# Mutating a minibinder against a GMP synthase glutamine amidotransferase domain

The binder covered a patch of short helices and loops on the glutamine amidotransferase domain of GMP synthase from Lacticaseibacillus. The surface mixed aliphatic side chains with amides and charged groups. All effects on binding described here, like the structures behind them, were predicted by computation and not measured.

Target sequence: MLTLDVFQHADSEGPGSITAWAEANDVTLRLHRPDLGARIQLLNPADLDGVIVLGGPQSVNDDDAWLAAERIIIRSLIKLGRPVVGICLGAQQIVRALGAAVTPLAAGEYGRTLVADEAGNSIPVFQWHGEGMASLPGSTPLFHNAAQANQGFTYHKRTLGLQFHLEWSRADQAALAATRPGTAALSAAETEAAAALLNQLLTATIL

Starting binder, 76 residues: LKWLFDDDDDEELKAEVLELLKKEAKKEGISVEELIEEFEEAIEKSPKPEAMKELIRDDPDGVLVLMEFVREKENQ

Co-folded model of the target and the binder:
Amino acid sequence: MLTLDVFQHADSEGPGSITAWAEANDVTLRLHRPDLGARIQLLNPADLDGVIVLGGPQSVNDDDAWLAAERIIIRSLIKLGRPVVGICLGAQQIVRALGAAVTPLAAGEYGRTLVADEAGNSIPVFQWHGEGMASLPGSTPLFHNAAQANQGFTYHKRTLGLQFHLEWSRADQAALAATRPGTAALSAAETEAAAALLNQLLTATIL
Amino acid sequence: LKWLFDDDDDEELKAEVLELLKKEAKKEGISVEELIEEFEEAIEKSPKPEAMKELIRDDPDGVLVLMEFVREKENQ
Repeated sequence: MLTLDVFQHADSEGPGSITAWAEANDVTLRLHRPDLGARIQLLNPADLDGVIVLGGPQSVNDDDAWLAAERIIIRSLIKLGRPVVGICLGAQQIVRALGAAVTPLAAGEYGRTLVADEAGNSIPVFQWHGEGMASLPGSTPLFHNAAQANQGFTYHKRTLGLQFHLEWSRADQAALAATRPGTAALSAAETEAAAALLNQLLTATIL
Repeated sequence: LKWLFDDDDDEELKAEVLELLKKEAKKEGISVEELIEEFEEAIEKSPKPEAMKELIRDDPDGVLVLMEFVREKENQ
């Protein structure tokens, strides 16, 4: 039985479809809110089976102590060969923890966007980010687009980073898209495909 | 003690770990030797002691992880 510690950084940025994936695979999710004062520095990485680091409105470049504590946990689990998955802010935390830069974008990416896998297949995803992550030396690229060379990667087989969101429902996407003119949620079929892709990536990385 | 610095480990990381141990021990008002004893106690109580040893071998992050447990023990 696996227990994954999940770091959530905003009320609206929960695990989404990851909850159903965990239930289907007999995985327990243990949710923490370091943004609300959870003392994640007291988690001993040696005792953790793996972590999932979700998105949030923060920057990896902010001074909050829990951001640094998260990166210590990330590096420690990578050293121990245990699963680490990061989404949006969480992916940026992985690249920052391993020494690659995360920097503001002139325009950002918001709403329905296309990324390409390394075979050239075009994949609709939901984006909501104003900073980009540099290519991580030693990583295997998974996804890119014209706006950002690093849209997703694996590192040492058990670490996965995704700049975009595959885990959100259409309702969650629509709520955000309504706040920004010119953005759109994924279709129902695209949202279902996104959840299926995430399930494959989580299974390959964690199980 | 030996397991912390044994083998063909990176000399720069060994020096960095030692300097961090000195800094943290000074903050706690104890010797480096006393701090290492606290770490050994924490490791022996762990359900996964070999994983904890791997974490701190030539790794400043491992020192920081174990310092949190030393601090929490002191506050009880």

The starting binder touched the target mainly through helices 4 and 5 and their neighbouring loops. A script chose the mutations, and each candidate was built on and compared with the incumbent, the best design up to that point.

## Candidate 1: Asp58Glu

Asp58Glu, in binder helix 4, reduced predicted binding and was dropped. The aspartate had no consistent target contact, yet lengthening it by a methylene left the binder without a reliable placement. The contacts did not explain why.

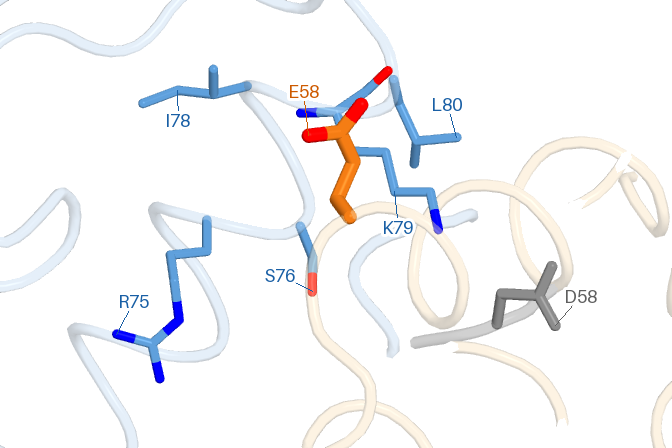
Asp58Glu overlaid on the earlier design's pose near target Arg75 and Lys79, with the old side chain gray, the new one orange and target residues blue. Each close-up shows one of several predicted models, with close polar atoms joined by dashes; the text goes by what most predictions agree on, which may be fewer bonds.

## Candidate 2: Ile36Lys and Gly62Val

Ile36Lys with Gly62Val scored above the incumbent, and both were carried forward. Binder position 36, in helix 3, had no lasting target contact before or after. In helix 5, valine gave position 62 a side chain that rested against target Ile72. Binder Glu54 and Leu55 traded backbone hydrogen bonds with target Lys79 for packing against it, joined by Asp58, while Glu54 left target Leu80. The added hydrophobic contact may have helped, but neither mutation was tested alone.

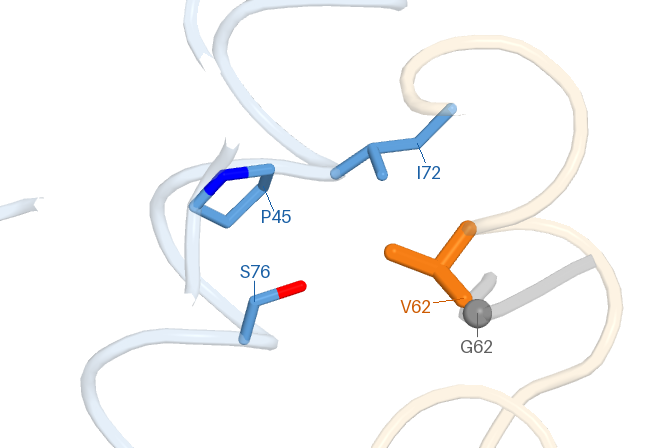
Gly62Val with target Pro45, Ile72 and Ser76.

## Candidate 3: Asp10Asn and Val65His

Predicted binding improved with Asp10Asn and Val65His, making this the incumbent. Binder loop position 10 stayed out of steady contact. In helix 5, Val65 had lain against target Gln41, Pro45, Ala69 and Ile72. Histidine exchanged Ala69 for Ile73 and hydrogen bonded to the target backbone at Gln41 and Leu43. An imidazole ring can pack and hydrogen bond at once, which plausibly suited this site, although the pair left the credit unassigned.

Elsewhere, binder Pro47 met target Asp47, binder Met52 met target Ala46, and binder Lys48 formed a salt bridge with target Asp49. Binder Val62 and Leu64 lost touch with target Ile72.

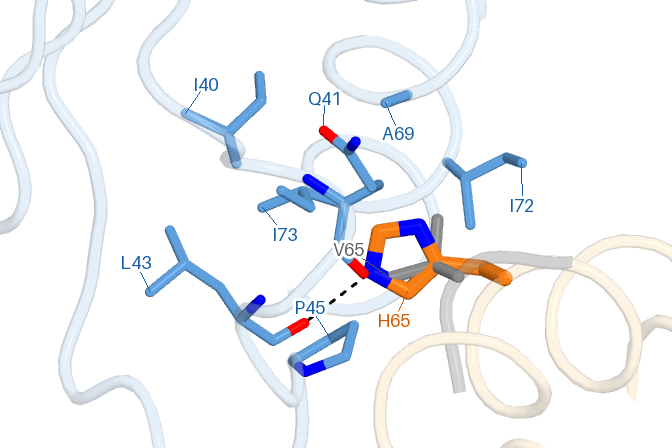
Val65His among target Gln41, Leu43, Pro45, Ile72 and Ile73.

## Candidate 4: Glu54Gln

Glu54Gln was inferior by the score and was not kept. The helix 4 glutamate had been touching target Lys79 and Leu80; glutamine retained Leu80 and hydrogen bonded to the Lys79 backbone. Binder Asp58 swapped its salt bridge to that lysine for a backbone hydrogen bond, binder Leu55 lost its packing there, and binder Asp61 left target Ile72. Removing negative charge beside a lysine probably cost more than the hydrogen bonds returned.

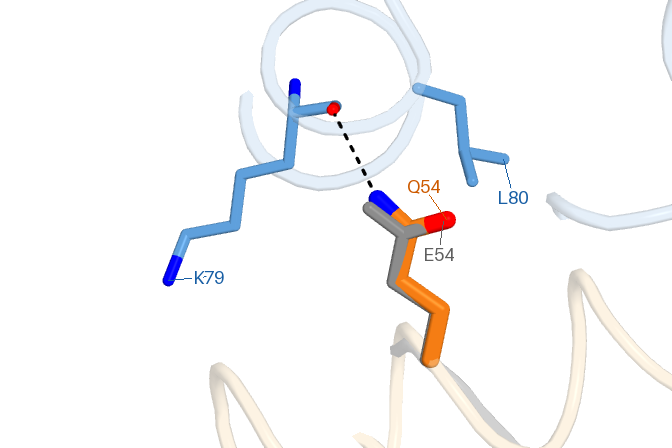
Glu54Gln beside target Lys79 and Leu80.

## Candidate 5: Leu55Val and Asp59Lys

Combining Leu55Val and Asp59Lys greatly reduced predicted binding, so the incumbent stood. In helix 4, Leu55 had spanned target Pro45, Ala46, Ser76, Lys79 and Leu80, while Asp59, in the following loop, had paired with target Arg75. The candidate had no dependable pose. Valine's shorter reach, a positive charge facing arginine, or both could have been responsible.

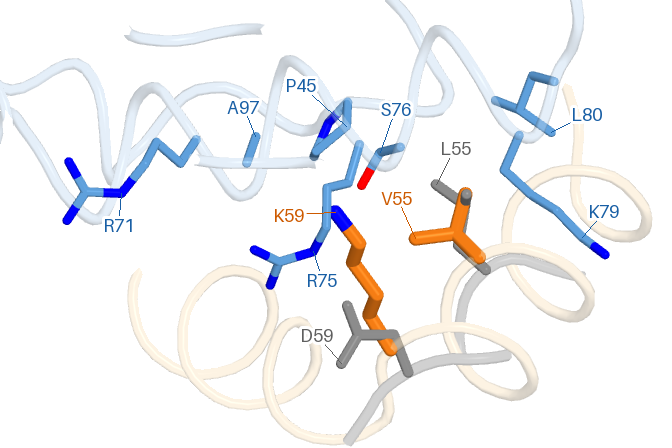
Leu55Val and Asp59Lys overlaid on the earlier design's pose, with target Pro45, Arg75, Ser76, Lys79 and Leu80.

## Candidate 6: His65Phe and Glu68Thr

His65Phe with Glu68Thr, both in helix 5, scored below the incumbent and was discarded. Phenylalanine preserved the histidine's packing and added target Ala69, but could not hydrogen bond to the backbone. Threonine gave up the glutamate's contacts with target Gln41 and Leu42. The contacts of binder Pro47, Lys48 and Met52 with target Asp47, Asp49 and Ala46 also went. Ring packing apparently did not offset these combined losses.

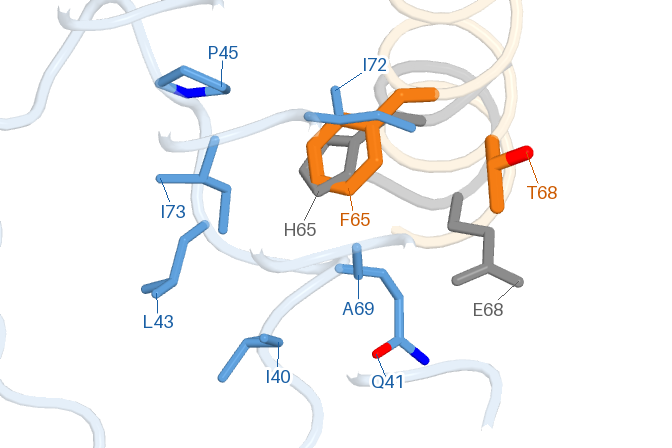
His65Phe and Glu68Thr with target Gln41, Leu43, Pro45, Ala69 and Ile72.

## Candidate 7: Ala51Glu

Ala51Glu reduced predicted binding, and alanine stayed. This small helix 4 residue had sat against target Ala46 and Leu80. Glutamate kept Leu80 and gained a salt bridge to target Arg82, but lost Ala46. Binder Pro47, Lys48 and Met52 again parted from target Asp47, Asp49 and Ala46, suggesting that the larger side chain made its ion pair at its neighbours' expense.

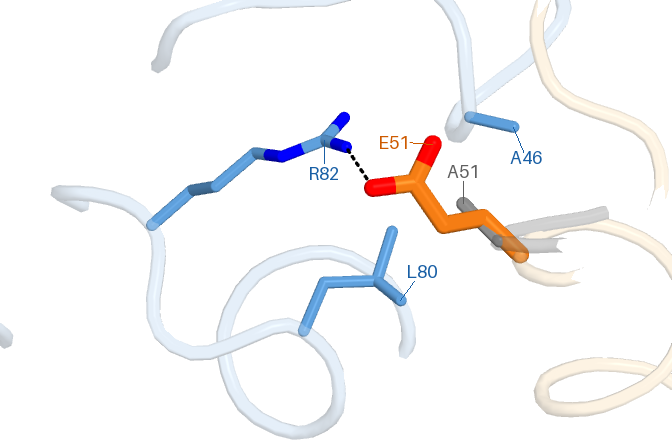
Ala51Glu near target Ala46, Leu80 and Arg82.

## Candidate 8: Leu55His and Asp58Glu

Leu55His plus Asp58Glu scored far below the incumbent and was rejected. In helix 4, the leucine had filled the space between target Pro45 and Leu80, and the aspartate had formed a salt bridge with target Lys79. No trustworthy arrangement emerged afterwards. A polar ring may have fitted the leucine's site poorly, but Asp58Glu had already been unfavorable alone.

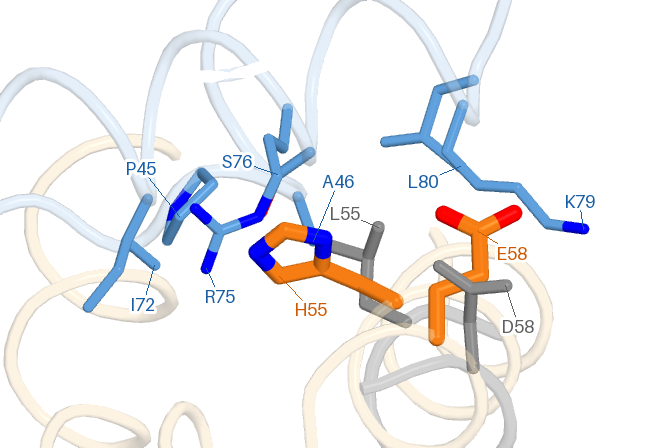
Leu55His and Asp58Glu overlaid on the earlier design's pose, with target Pro45, Ala46, Ser76, Lys79 and Leu80.

## Candidate 9: Met52Gln and Glu54Leu

With Met52Gln and Glu54Leu, predicted binding was sharply reduced, and neither was retained. Binder Met52 had touched target Ala46, and Glu54 had touched target Lys79 and Leu80. The new complex was too uncertain to read contacts from. Helix 4 had lost both a hydrophobic side chain and an acid near the lysine, and either might have mattered.

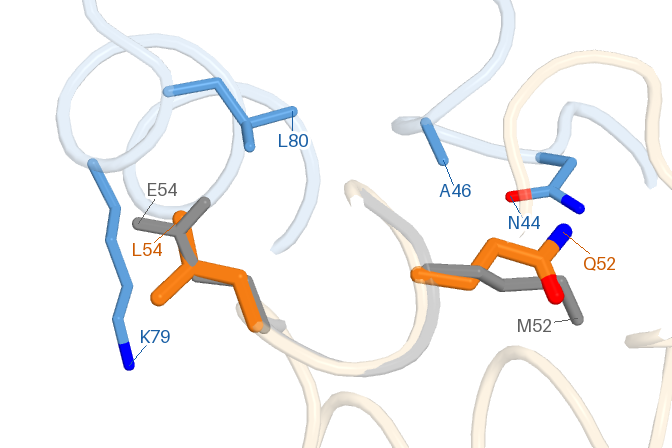
Met52Gln and Glu54Leu with target Asn44, Ala46, Lys79 and Leu80.

## Candidate 10: Phe69Lys and Glu72Trp

The Phe69Lys and Glu72Trp candidate was inferior by the score and was set aside. In binder helix 5, Phe69 had leaned on target Asn44, whereas lysine touched Leu42. In the binder's following loop, tryptophan kept the glutamate's contact with target Leu42 but lost its salt bridge to Arg39. Uncovering Asn44 was one possible cause, though the effects could not be separated.

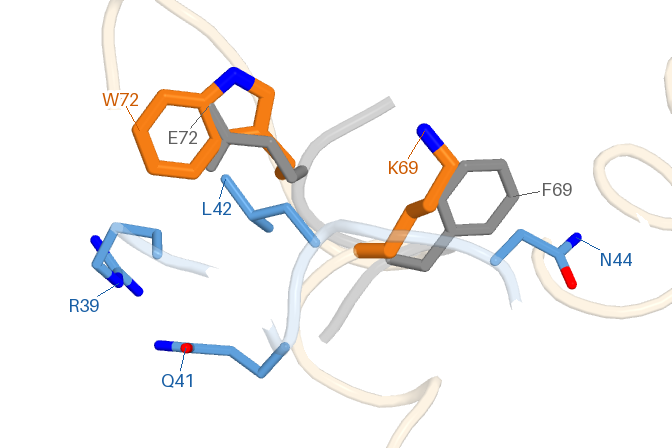
Phe69Lys and Glu72Trp with target Arg39, Gln41, Leu42 and Asn44.

## Candidate 11: Leu66Ser and Glu72Leu

Leu66Ser together with Glu72Leu scored far lower, leaving the incumbent in place. Binder Leu66, in helix 5, had contacted target Asn44, and binder Glu72 had engaged target Arg39 and Leu42. The candidate could not be positioned with confidence. Serine offers less packing surface and favors helices less than leucine, which may have contributed.

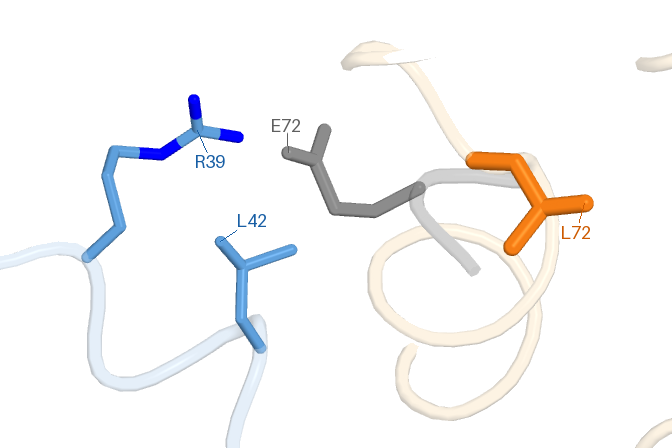
Glu72Leu beside target Arg39 and Leu42.

## Candidate 12: Asp61Tyr and Glu68Trp

Asp61Tyr and Glu68Trp brought a large reduction in predicted binding and were dropped. Binder Asp61 had touched target Ile72 and formed a salt bridge with Arg75, while binder Glu68 had lain along target Gln41 and Leu42. With both helix 5 acids replaced by aromatics, no convincing pose remained. Lost charge pairing and excess bulk were both plausible causes.

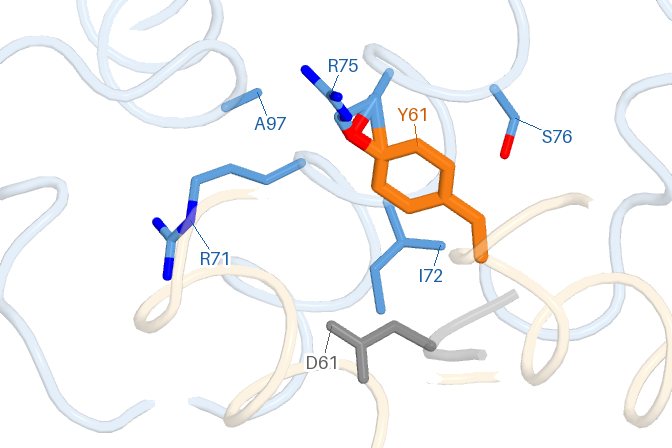
Asp61Tyr near target Arg71, Ile72, Arg75 and Ser76.

## Candidate 13: Pro47Lys and Glu68Tyr

Pro47Lys with Glu68Tyr was far inferior by the score and was not adopted. In the loop before helix 4, lysine maintained the proline's packing against target Asp47 and added a backbone hydrogen bond. Tyrosine held target Gln41 but lost Leu42, and binder Leu66 came away from target Asn44. A more flexible loop or a poorer fit of helix 5 could have contributed, though the contact changes looked modest for such a drop.

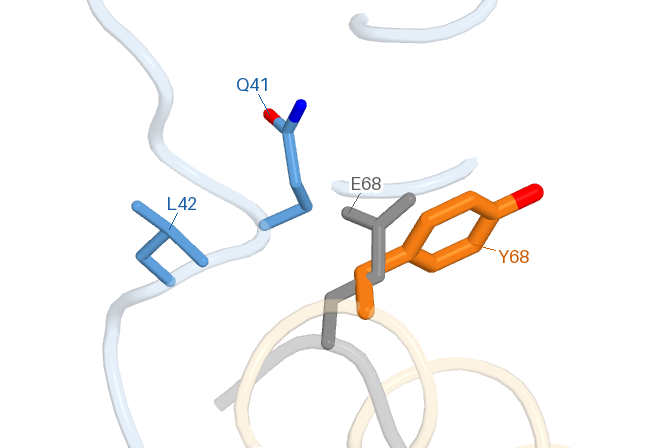
Glu68Tyr beside target Gln41 and Leu42.

## Candidate 14: Asp58Glu

Asp58Glu, now tried alone on the current incumbent, greatly reduced predicted binding and was discarded. Aspartate had packed against target Lys79 and formed a salt bridge with it; glutamate made only a backbone hydrogen bond. Binder Glu54 and Leu55 also stopped packing against the lysine, and binder Asp61 left target Ile72. Since the charge was the same, side chain length seemed to matter here.

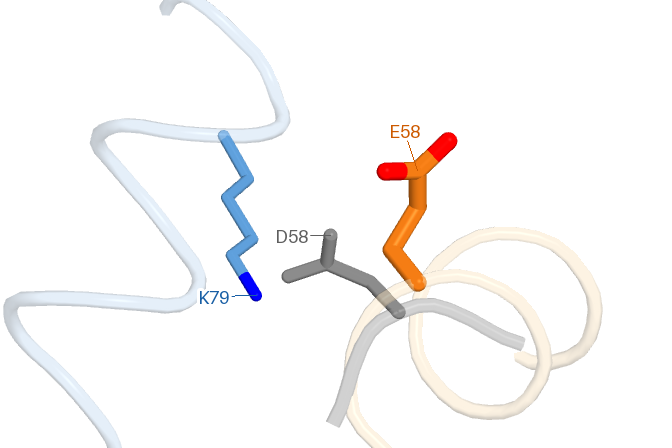
Asp58Glu next to target Lys79.

## Candidate 15: Asp58Glu and Leu66Phe

Pairing Asp58Glu with Leu66Phe gave a candidate that scored far below the incumbent, which stayed. Glutamate touched target Lys79 and made a backbone hydrogen bond, again without the salt bridge. Phenylalanine kept the leucine's contact with target Asn44 and added Pro45. Binder Glu54 lost target Lys79, and binder Asp61 lost target Ile72. Asp58Glu could have accounted for the drop, so the value of Leu66Phe remained unknown.

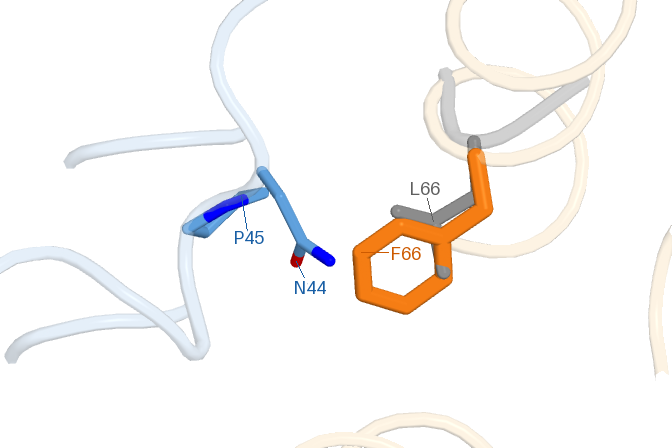
Leu66Phe with target Asn44 and Pro45.

## Candidate 16: Ser46Asn

Predicted binding was much reduced by Ser46Asn, and serine was retained. Both residues hydrogen bonded to target Asp47 from the loop before helix 4, but with asparagine, binder Pro47 no longer rested on that aspartate. The larger side chain may have shifted the loop, although the contacts hardly explained the size of the effect.

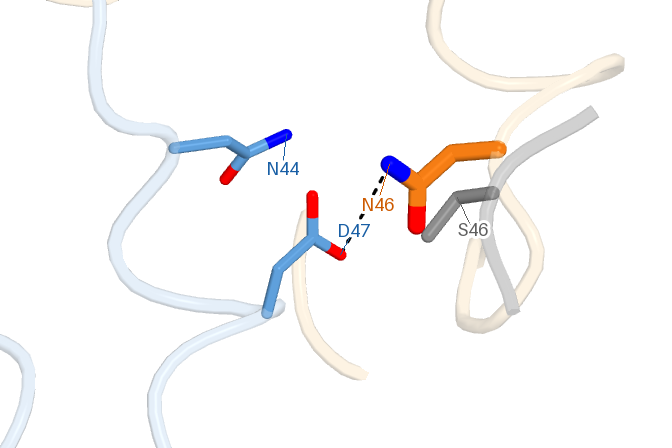
Ser46Asn near target Asn44 and Asp47.

## Candidate 17: His65Val

The reversion His65Val was far inferior by the score, so histidine stayed. Valine still touched target Gln41, Pro45 and Ile72, with Ala69 replacing Ile73, but the backbone hydrogen bonds to Gln41 and Leu43 vanished. Binder Val62 regained target Ile72, while binder Asp61 lost target Ile72 and Arg75, and binder Pro47 lost target Asp47. Because Asn10 remained in the binder, this isolated the histidine's benefit, which probably came from its hydrogen bonds.

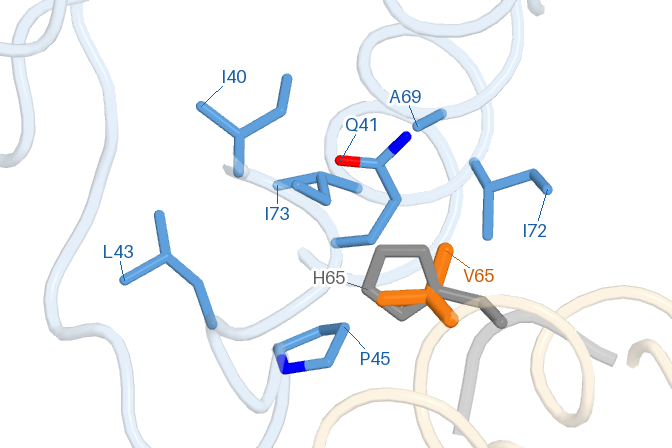
His65Val among target Gln41, Leu43, Pro45, Ala69, Ile72 and Ile73.

## Candidate 18: Glu72Asn

Glu72Asn improved predicted binding and was kept. In the loop after helix 5, asparagine preserved the contact with target Leu42 and gave up the salt bridge to Arg39. In the resulting complex, binder Glu68 paired with that arginine, so an acid at binder position 72 may have been dispensable. The contacts did not show why asparagine was preferred.

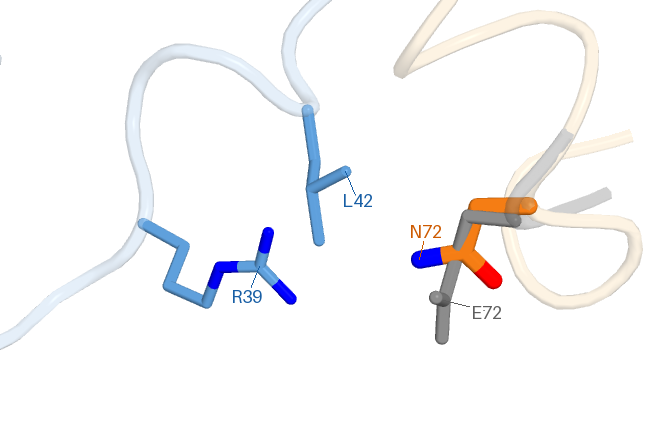
Glu72Asn beside target Arg39 and Leu42.

## The final design

Candidate 18 was the best overall, carrying Asp10Asn, Ile36Lys, Gly62Val, Val65His and Glu72Asn. It scored far above the starting binder, and its interface was predicted with confidence.

Final sequence: LKWLFDDDDNEELKAEVLELLKKEAKKEGISVEELKEEFEEAIEKSPKPEAMKELIRDDPDVVLHLMEFVRNKENQ

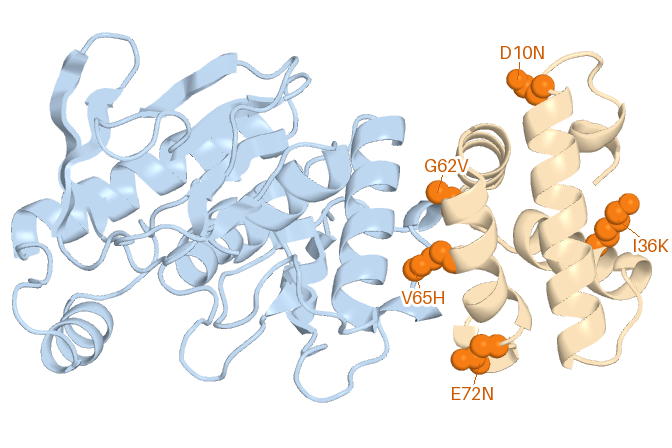
The whole final complex, with the target pale blue, the binder pale orange and side chains that differ from the start as orange spheres.

## What this target wanted from a binder

The predictions favored an interface centred on binder Leu55 and His65. Leucine spanned the largely hydrophobic surface between target Pro45 and Leu80, although its replacements were tested only in pairs. Histidine combined packing with hydrogen bonds to the target backbone at Gln41 and Leu43.

Around that centre, the predictions favored acids facing the target's basic residues: Glu54 and specifically the short Asp58 near target Lys79, Asp59 and Asp61 at target Arg75, and Glu68 at target Arg39. Small side chains were preferred at binder positions 46 and 51, beside the packing of Pro47 and Met52. Binder Leu66 and Phe69 covered target Asn44, and neutral Asn72 suited the edge by target Leu42.

The changes most clearly disfavored in the binder were lengthening Asp58, enlarging Ser46, placing glutamate at 51, neutralizing Glu54 and returning His65 to valine. New aromatics at 61, 68 or 72 and lysine at 59 also scored lower, though always alongside another mutation. An added salt bridge or hydrogen bond was no assurance of better predicted binding when neighbouring contacts were lost.